# Mutating a nanobody against a clostridial LysR-type domain

The target, an HTH lysR-type domain-containing protein from Clostridium: MTLQQLKYVIEVAERGSMSVAAKSLFIAQPSLSNAIKELEKEIKINIFIRSNKGIRISSEGREFLGYAKQVIKQVLKIWYKPRI

The starting nanobody: QVQLQESGGGLVEAGGSLRLSCLGSGLIGLILNMGWFRQAPGKEREFVASIILSSGATNYADSVKGRFTISRDNAKNTVYLQMSSLKPEDTAVYYCAGVYIEPDSVWGQGTQVTVSS

Co-folded model of the target and the binder:
Amino acid sequence: MTLQQLKYVIEVAERGSMSVAAKSLFIAQPSLSNAIKELEKEIKINIFIRSNKGIRISSEGREFLGYAKQVIKQVLKIWYKPRI
Amino acid sequence: QVQLQESGGGLVEAGGSLRLSCLGSGLIGLILNMGWFRQAPGKEREFVASIILSSGATNYADSVKGRFTISRDNAKNTVYLQMSSLKPEDTAVYYCAGVYIEPDSVWGQGTQVTVSS
């Protein structure tokens, strides 16, 4: 599990679209999809679910996202001076 | 906190080559991906090329595949765009940009590339 994979999951969740997220991340959509699949395999949960209306977040995926955002916040505290 | 500065733009004849550089300064350790974008007069900014800094994996727009090469030197905090077989339609302001671990991206000021026929 890498910080890059956490960033990717957060971006897809915020954009609601794999293709839009890939553009904002400066990568090809297959690269984004593969990185997320590798993470999902490692943690043994499906974070995202394909639906008729695009990407949805599973209940386990929503819990994971909460922790992923907390990890990002703590990494930022290490790299930056205290936030406000 | 992080600044990107492009260099290497200029005037070049069609068929010629240029190398653009993007120097990062400040808190650059949290930049995950770097990219080049360009904007021609009267057009929207478009993606050119990108690189994942940790792996070196690259991505290119179809219009530049086989002619442009993105590369990195992590020790110098620099990303390069080697442009070959330049065409007049490559004329644009070229921007370097970085994807942070945060949602925000950072952008340079741009460097002009002009390809004469």
């Amino acid at each position: 599990m890498t910080l890059q994979q956490l960033k990717y999951v957060i971006e897809v969740a915020e954009r609601g679209s794999m293709s839009v997220a890939a553009k904002s991340l400066f990568i090809a959509q297959p690269s984004l999809s593969n990185a997320i699949k590798e993470l999902e395999k490692e943690i043994k949960i499906n974070i995202f679910i394909r639906s008729n209306k695009g990407i949805r977040i599973s209940s386990e995926g929503r819990e994971f996202l909460g922790y992923a955002k907390q990890v990002i916040k703590q990494v930022l505290k290490i790299w930056y001076k205290p936030r406000i | 906190q992080v600044q990107l500065q492009e260099s290497g733009g200029g005037l070049v004849e069609a068929g010629g080559s240029l190398r653009l550089s993007c120097l990062g300064s400040g808190l650059i350790g949290l930049i995950l991906n770097m990219g080049w974008f360009r904007q021609a007069p009267g057009k929207e900014r478009e993606f050119v090329a990108s690189i994942i800094l940790s792996s070196g994996a690259t991505n290119y727009a179809d219009s530049v595949k086989g002619r442009f090469t993105i590369s990195r030197d992590n020790a110098k905090n620099t990303v390069y765009l080697q442009m070959s077989s330049l065409k007049p339609e490559d004329t644009a302001v070229y921007y370097c940009a970085g994807v942070y671990i945060e949602p925000d991206s950072v952008w340079g000021q741009g460097t002009q590339v002009t390809v004469s026929s």

Numbering is sequential along each chain, with no antibody scheme. The site combines a helical surface, including target Leu3, Lys7, Leu76, Trp79 and Tyr80, with a loop bearing target Phe26 and Ile27. All structures and outcomes here are computed, and none is confirmed by experiment. Each round mutates the parent, the best design so far.

## Round 1: L27M/I101F

Binder Leu27 in CDR1 rests on target Tyr80, and Ile101 in CDR3 on target Leu3, Ile72 and Leu76. The pair is predicted to be tolerated, and the parent stays. Met27 shifts to target Trp79 while Phe101 adds target Lys7, suggesting that these surfaces accept various hydrophobic shapes.

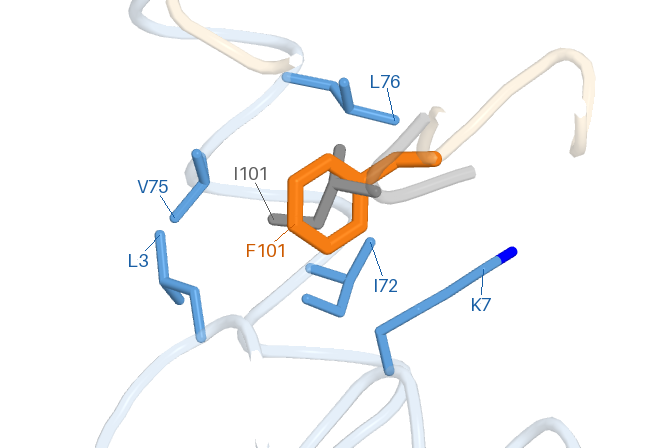
I101F beside target Leu3, Lys7, Ile72, Val75 and Leu76, with the old side chain gray, the new orange and the target blue. Here and below, any dashes link polar atoms that lie close in one sampled model; the description keeps to bonds found in a majority of the models.

## Round 2: L32I/G35Y/S50D/N59L

Binder Leu32 packs against target Gln4 and Lys7, and Ser50 in CDR2 hydrogen-bonds to the backbone of target Phe26. Gly35 and Asn59 skim that loop. Predicted binding is far weaker, and the variant is dropped. No reliable pose emerges; tyrosine's bulk or aspartate's charge may disturb Phe26.

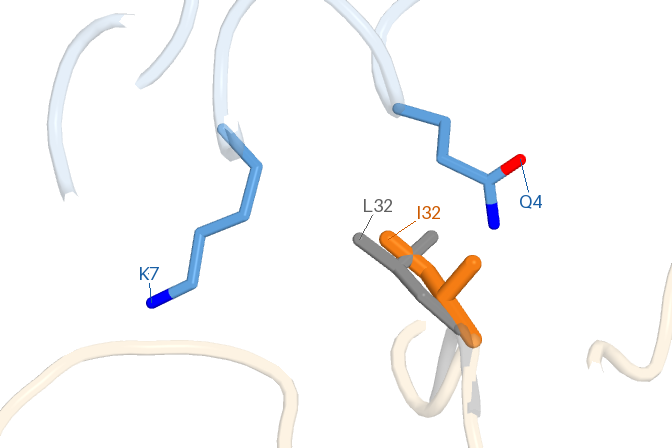
L32I overlaid on the parent's pose, near target Gln4 and Lys7.

## Round 3: N33E/M34L/S50Y

Binder Asn33 hydrogen-bonds to target Gln4, Tyr8 and the Leu25 backbone, while Met34 grazes target Phe26 and Ser50 bonds to it. The set is predicted to be severely damaging and is discarded. The complex is too uncertain to read, but glutamate lacks asparagine's hydrogen-bond donor, and tyrosine may crowd the loop.

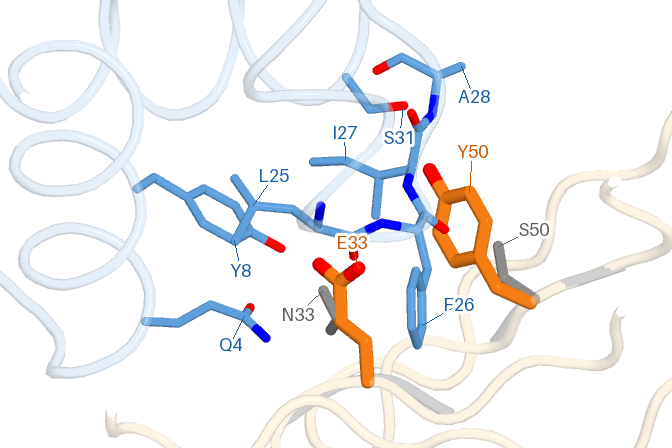
N33E/S50Y overlaid on the parent's pose, with target Gln4, Tyr8, Leu25, Phe26 and Ile27.

## Round 4: L32Y/S50V/G98Y

Binder Leu32 lies on target Gln4 and Lys7, while Ser50 holds target Phe26 and Gly98 brushes it. The parent is kept, as predicted binding is much weaker. No dependable pose is found. Valine removes a hydroxyl, and either tyrosine could be too large.

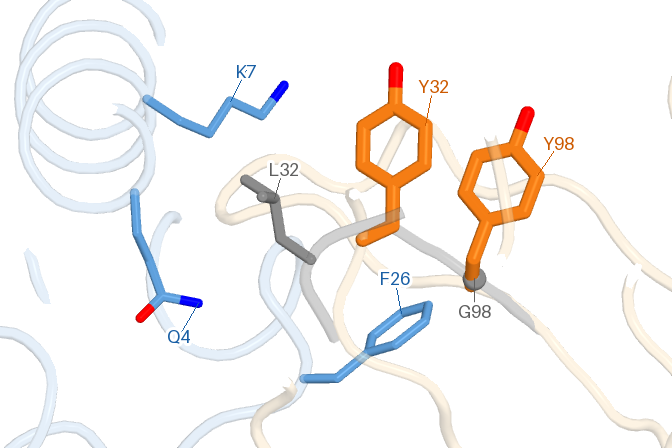
L32Y/G98Y overlaid on the parent's pose, near target Gln4, Lys7 and Phe26.

## Round 5: G29P/M34A/E102G/S105K

Binder Gly29 grazes target Trp79, and Met34 and Ser105 graze target Phe26. Glu102 touches target Leu76 and bonds through its backbone to target Lys7. The combination is predicted to be advantageous and becomes the parent.

Pro29 now packs on Trp79, as does binder Leu27. Gly102 keeps the backbone bond, and Ala34 remains peripheral. Lys105 hydrogen-bonds to target Ser24 and lies against Phe26, despite the like charge of target Arg15 nearby. These gains probably outweigh lost contacts, including binder Leu30 with target Tyr80 and binder Asn33 with target Gln4, though no mutation can be credited alone.

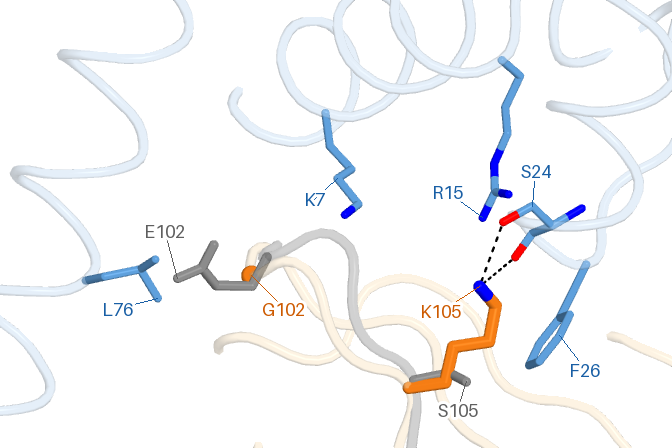
S105K/E102G with target Lys7, Arg15, Ser24, Phe26 and Leu76.

## Round 6: L30Y/G35A/S50N/G102P

Binder Leu30 sits on target Trp79, Gly35 and Ser50 border target Phe26, and Gly102 bonds to target Lys7. Predicted binding is far weaker, so nothing carries forward. There is no trustworthy pose, but proline may distort the backbone that meets Lys7.

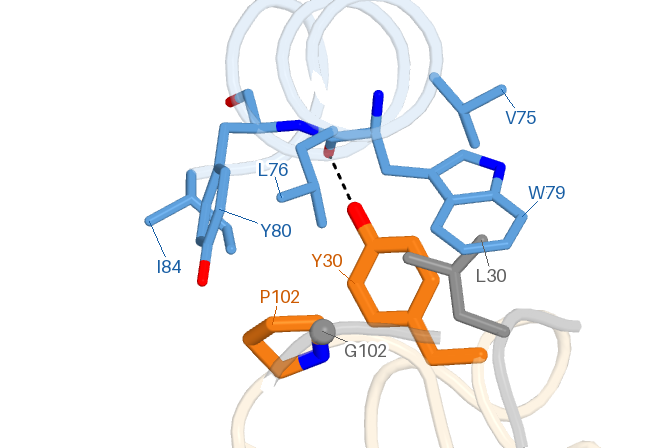
L30Y/G102P with target Val75, Leu76, Trp79 and Tyr80.

## Round 7: A97G/Y100W

In CDR3, binder Ala97 packs on target Phe26 and Tyr100 on target Leu76. Predicted binding is stronger, and this variant takes over as parent. Trp100 spans Leu76 and target Tyr80, plausibly thanks to its larger ring. Gly97 hardly meets Phe26, but framework Trp107 now does, perhaps using the vacated space.

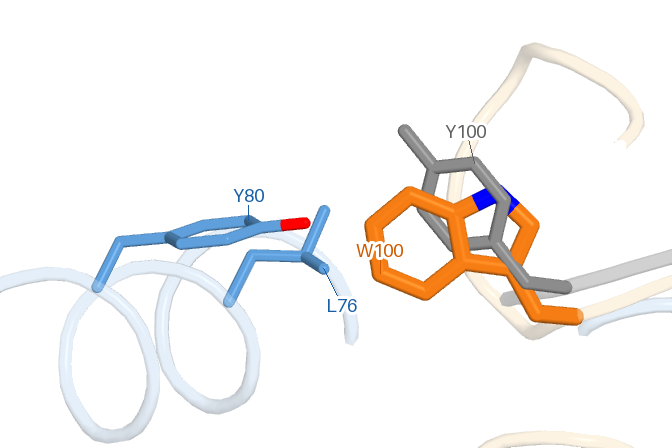
Y100W beside target Leu76 and Tyr80.

## Round 8: S50G/G97L/G98V/P103M

Binder Ser50 bonds to target Phe26, Gly97 and Gly98 skim it, and Pro103 skims target Lys7. The mutations are predicted to be very damaging and are rejected. Leu97 and framework Phe47 gain packing on Phe26, but Gly50 loses the hydrogen bond and binder Lys105 releases target Ser24. Extra hydrophobic contact apparently cannot replace those polar anchors.

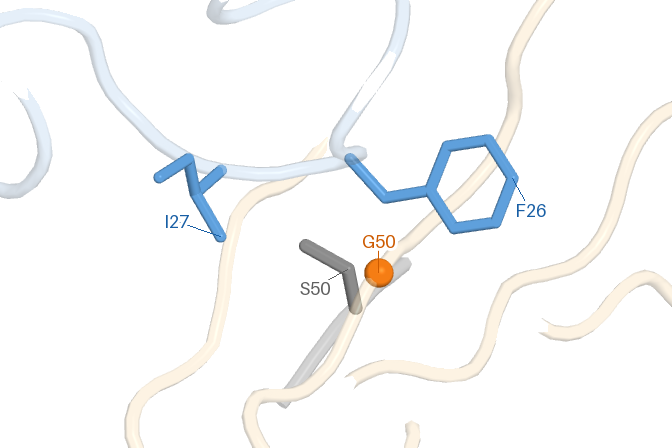
S50G beside target Phe26 and Ile27.

## Round 9: L30F/A57T

Binder Leu30 rests on target Trp79, while Ala57 has no steady partner. Predicted binding is about the same, leaving the parent in place. Phe30 adds target Val75, and Thr57 grazes target Ser31. Binder Trp100 loses target Tyr80 and Ile101 loses Val75, so gains and losses may cancel.

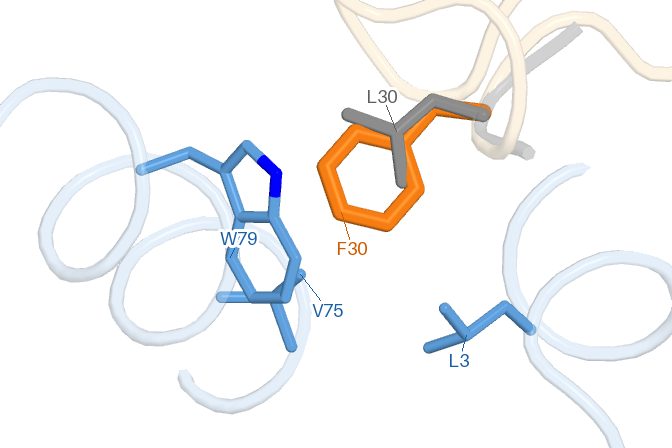
L30F with target Leu3, Val75 and Trp79.

## Round 10: A34S/G35A/N59D/P103I

Binder Ala34 and Gly35 lightly touch target Phe26, Asn59 packs on target Ala28, and Pro103 brushes target Lys7. This set is predicted to be damaging and is set aside. Ala35 gains packing on Phe26, while Asp59 mostly leaves Ala28. These small shifts do not clearly explain the result.

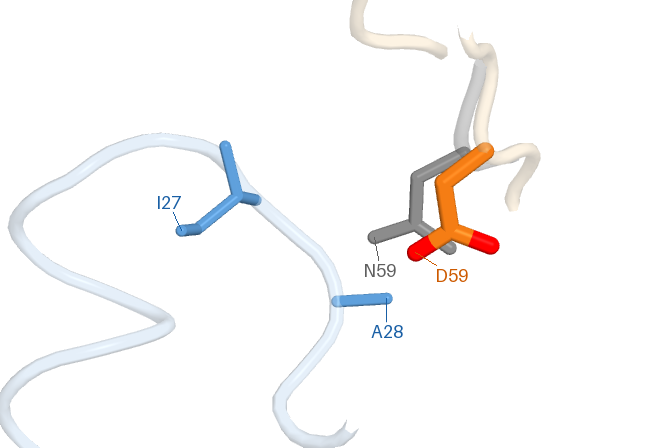
N59D near target Ile27 and Ala28.

## Round 11: S54N/I101L

Binder Ser54 grazes target Gln4, and Ile101 contacts target Val75 and Leu76. Both mutations together are predicted to be tolerated, without displacing the parent. Asn54 stays marginal, Leu101 moves to target Leu3, and binder Trp100 gains a backbone bond to target Lys7. It looks like an even trade.

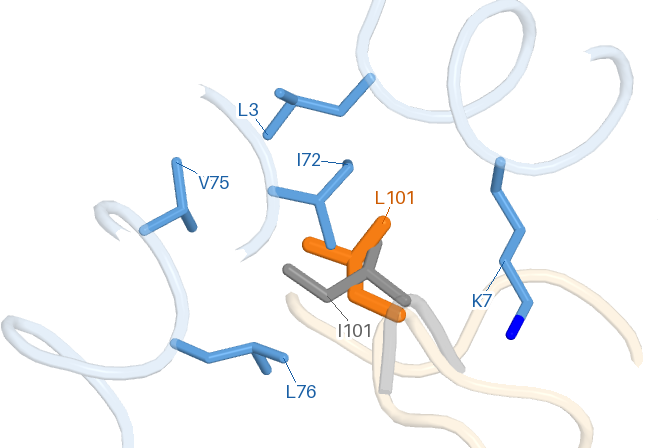
I101L among target Leu3, Lys7, Ile72, Val75 and Leu76.

## Round 12: W100D/K105S

Binder Trp100 covers target Leu76 and Tyr80, while Lys105 engages target Ser24 and Phe26. Predicted binding is weaker, and the parent remains. Asp100 hydrogen-bonds to Tyr80 but gives up the ring's packing, and Ser105 no longer reaches Ser24. Either loss could outweigh relieving the repulsion from target Arg15.

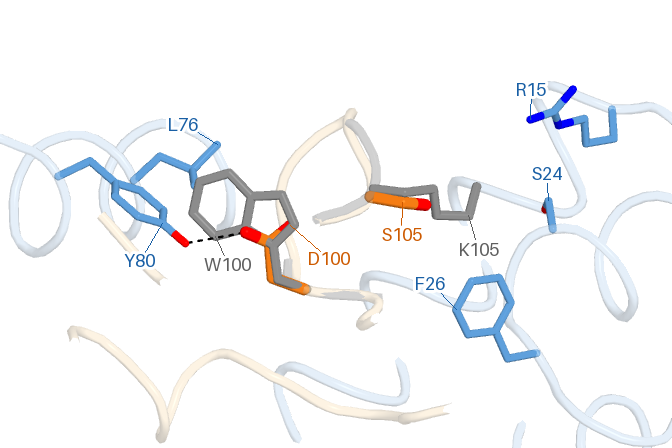
K105S/W100D with target Arg15, Ser24, Phe26, Leu76 and Tyr80.

## Round 13: L30R/S54N/W100D/P103V

Binder Leu30 packs on target Trp79, and Trp100 on target Leu76 and Tyr80. Ser54 and Pro103 skim target Gln4 and Lys7, respectively. The variant is predicted to be damaging and is not kept.

Arg30 lies on Leu76 and Trp79, Asn54 bonds to Gln4, and the Asp100 and Val103 backbones replace binder Gly102 at Lys7. Binder Ile101 slides toward target Leu3 and Ile72. Again, new hydrogen bonds seem a poor substitute for tryptophan's packing.

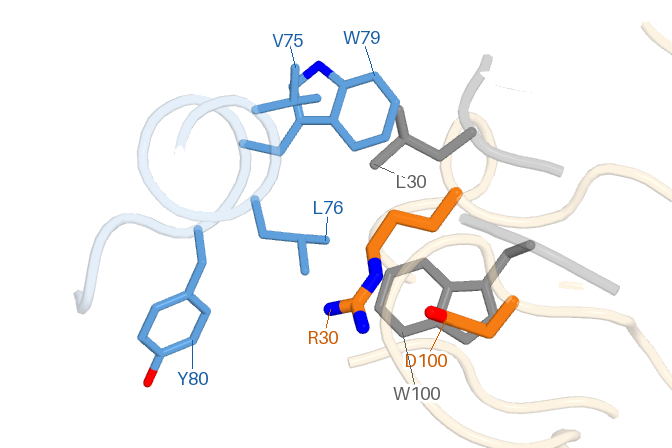
L30R/W100D with target Val75, Leu76, Trp79 and Tyr80.

## Round 14: L30F/L32F/I101L

Binder Leu30 contacts target Trp79, Leu32 target Gln4 and Lys7, and Ile101 target Val75 and Leu76. The trio is predicted to be advantageous and becomes the parent.

Each new side chain keeps its old partners and reaches target Leu3. Phe30 also adds Val75, and Leu101 adds target Ile72. Binder Trp100 gains a backbone bond to Lys7, while Leu27 leaves Trp79. L30F and I101L appeared earlier in neutral pairs, so the gain may come from Phe32 or from the three closing around Leu3 together.

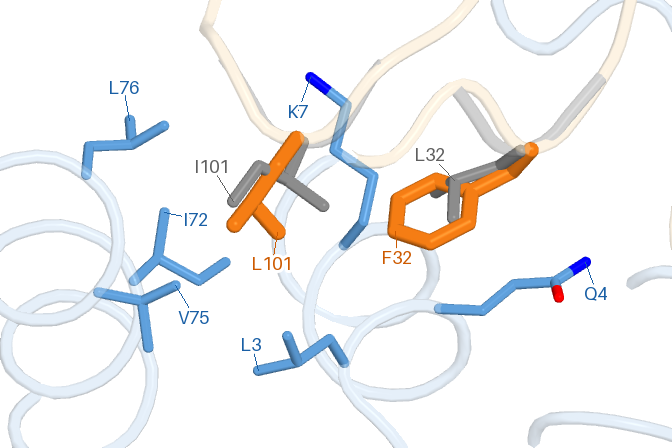
I101L/L32F with target Leu3, Gln4, Lys7, Ile72, Val75 and Leu76.

## Round 15: F32L/N33V/S50N

Binder Phe32 packs on target Leu3, Gln4 and Lys7. Asn33 bonds to target Tyr8 and the Leu25 backbone, and Ser50 to the target Phe26 backbone. Predicted binding is far weaker, and the parent stands.

Leu32 loses Leu3, and Val33 packs on Phe26 and target Ile27 without hydrogen bonds. Binder Trp100 and Leu101 also shed some packing. Asn50 preserves serine's bond, so the other two mutations are likelier causes.

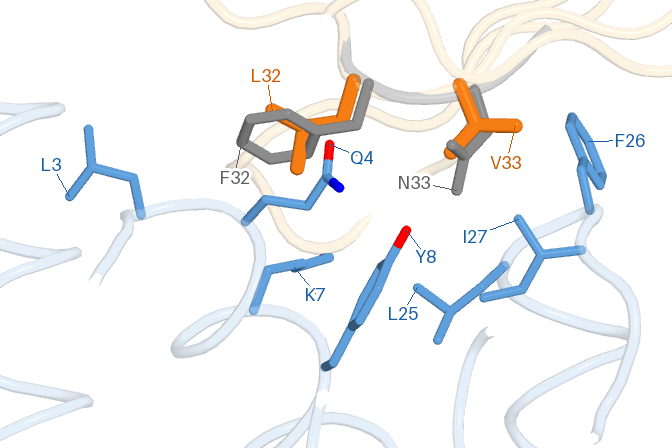
N33V/F32L with target Leu3, Gln4, Lys7, Tyr8, Leu25, Phe26 and Ile27.

## Round 16: G97D/G98D

Both binder glycines lie at the edge of target Phe26. The pair is predicted to be highly damaging and is discarded. No convincing pose forms, possibly because the aspartates bring bulk and charge to a tight, nonpolar spot.

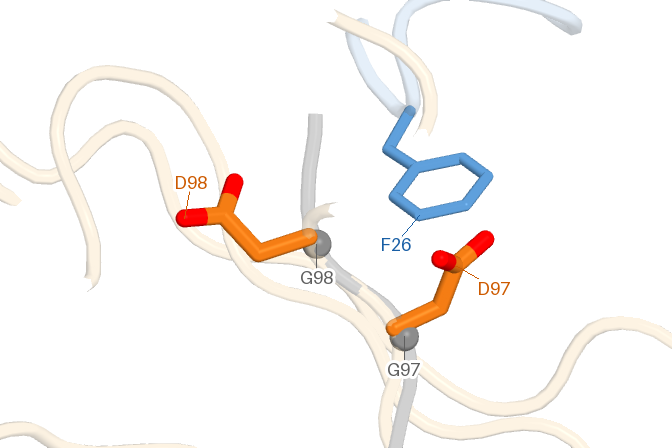
G98D/G97D overlaid on the parent's pose, beside target Phe26.

## Round 17: F30H/G35R/I52R/G97K

Binder Phe30 contacts target Leu3, Val75 and Trp79, Ile52 rests on target Ile27, and Gly35 and Gly97 flank target Phe26. With predicted binding much weaker, the parent is retained. The pose is unreliable, but long, charged side chains probably suit the hydrophobic loop poorly.

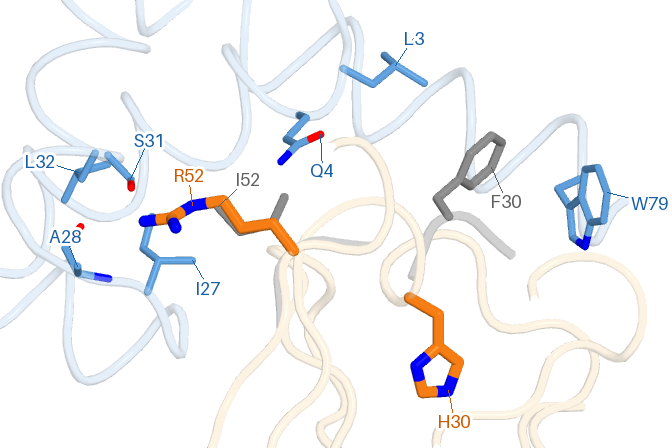
F30H/I52R overlaid on the parent's pose, with target Leu3, Gln4, Ile27, Ala28 and Trp79.

## Round 18: L27I/N33K/S54W/K105R

Binder Leu27 bonds through its backbone to target Tyr80, and Ser54 grazes target Gln4. Asn33 bonds to target Tyr8 and Leu25, and Lys105 to target Ser24. The set is predicted to be severely damaging and is dropped. No pose can be trusted, though lysine is unlikely to reproduce Asn33's short-range bonds.

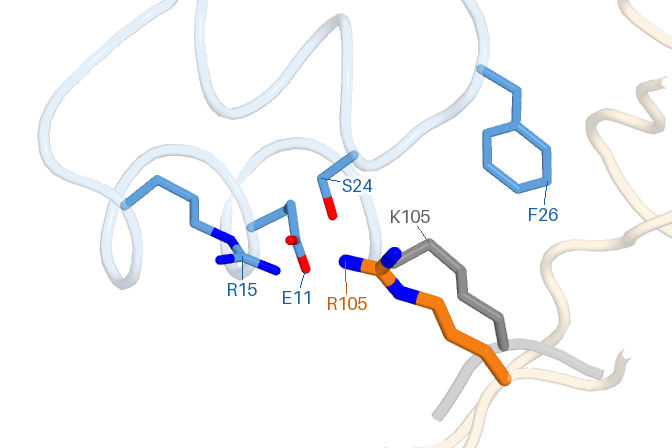
K105R overlaid on the parent's pose, near target Glu11, Arg15, Ser24 and Phe26.

## The resulting design

The best design comes from round 14 and carries G29P/L30F/L32F/M34A/A97G/Y100W/I101L/E102G/S105K. Its interface is confidently modelled, and predicted binding is far stronger than at the start.

Its sequence: QVQLQESGGGLVEAGGSLRLSCLGSGLIPFIFNAGWFRQAPGKEREFVASIILSSGATNYADSVKGRFTISRDNAKNTVYLQMSSLKPEDTAVYYCGGVWLGPDKVWGQGTQVTVSS

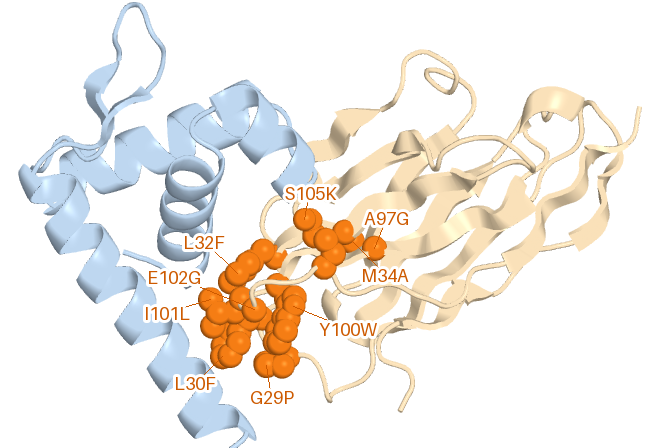
The final complex, with the target pale blue, the binder pale orange and side chains that differ from the start as orange spheres.

## What this target wants

On the helices, the predictions favor broad hydrophobic cover: binder Phe30, Phe32 and Leu101 around target Leu3, Pro29 on target Trp79, and Trp100 across target Leu76 and Tyr80. The binder backbone at 100 and 102 holds target Lys7.

At the loop, they favor binder Phe37, Val99 and Trp107 around target Phe26, Ile52 on target Ile27, and glycines at 35, 97 and 98. Hydrogen bonds come from binder Asn33, Ser50 and Lys105, whose length lets it reach target Ser24.

They disfavor added bulk or charge beside Phe26, aspartate at binder position 100, and replacing Asn33 or Ser50. Every mutation was tested alongside others, so these preferences remain inferences.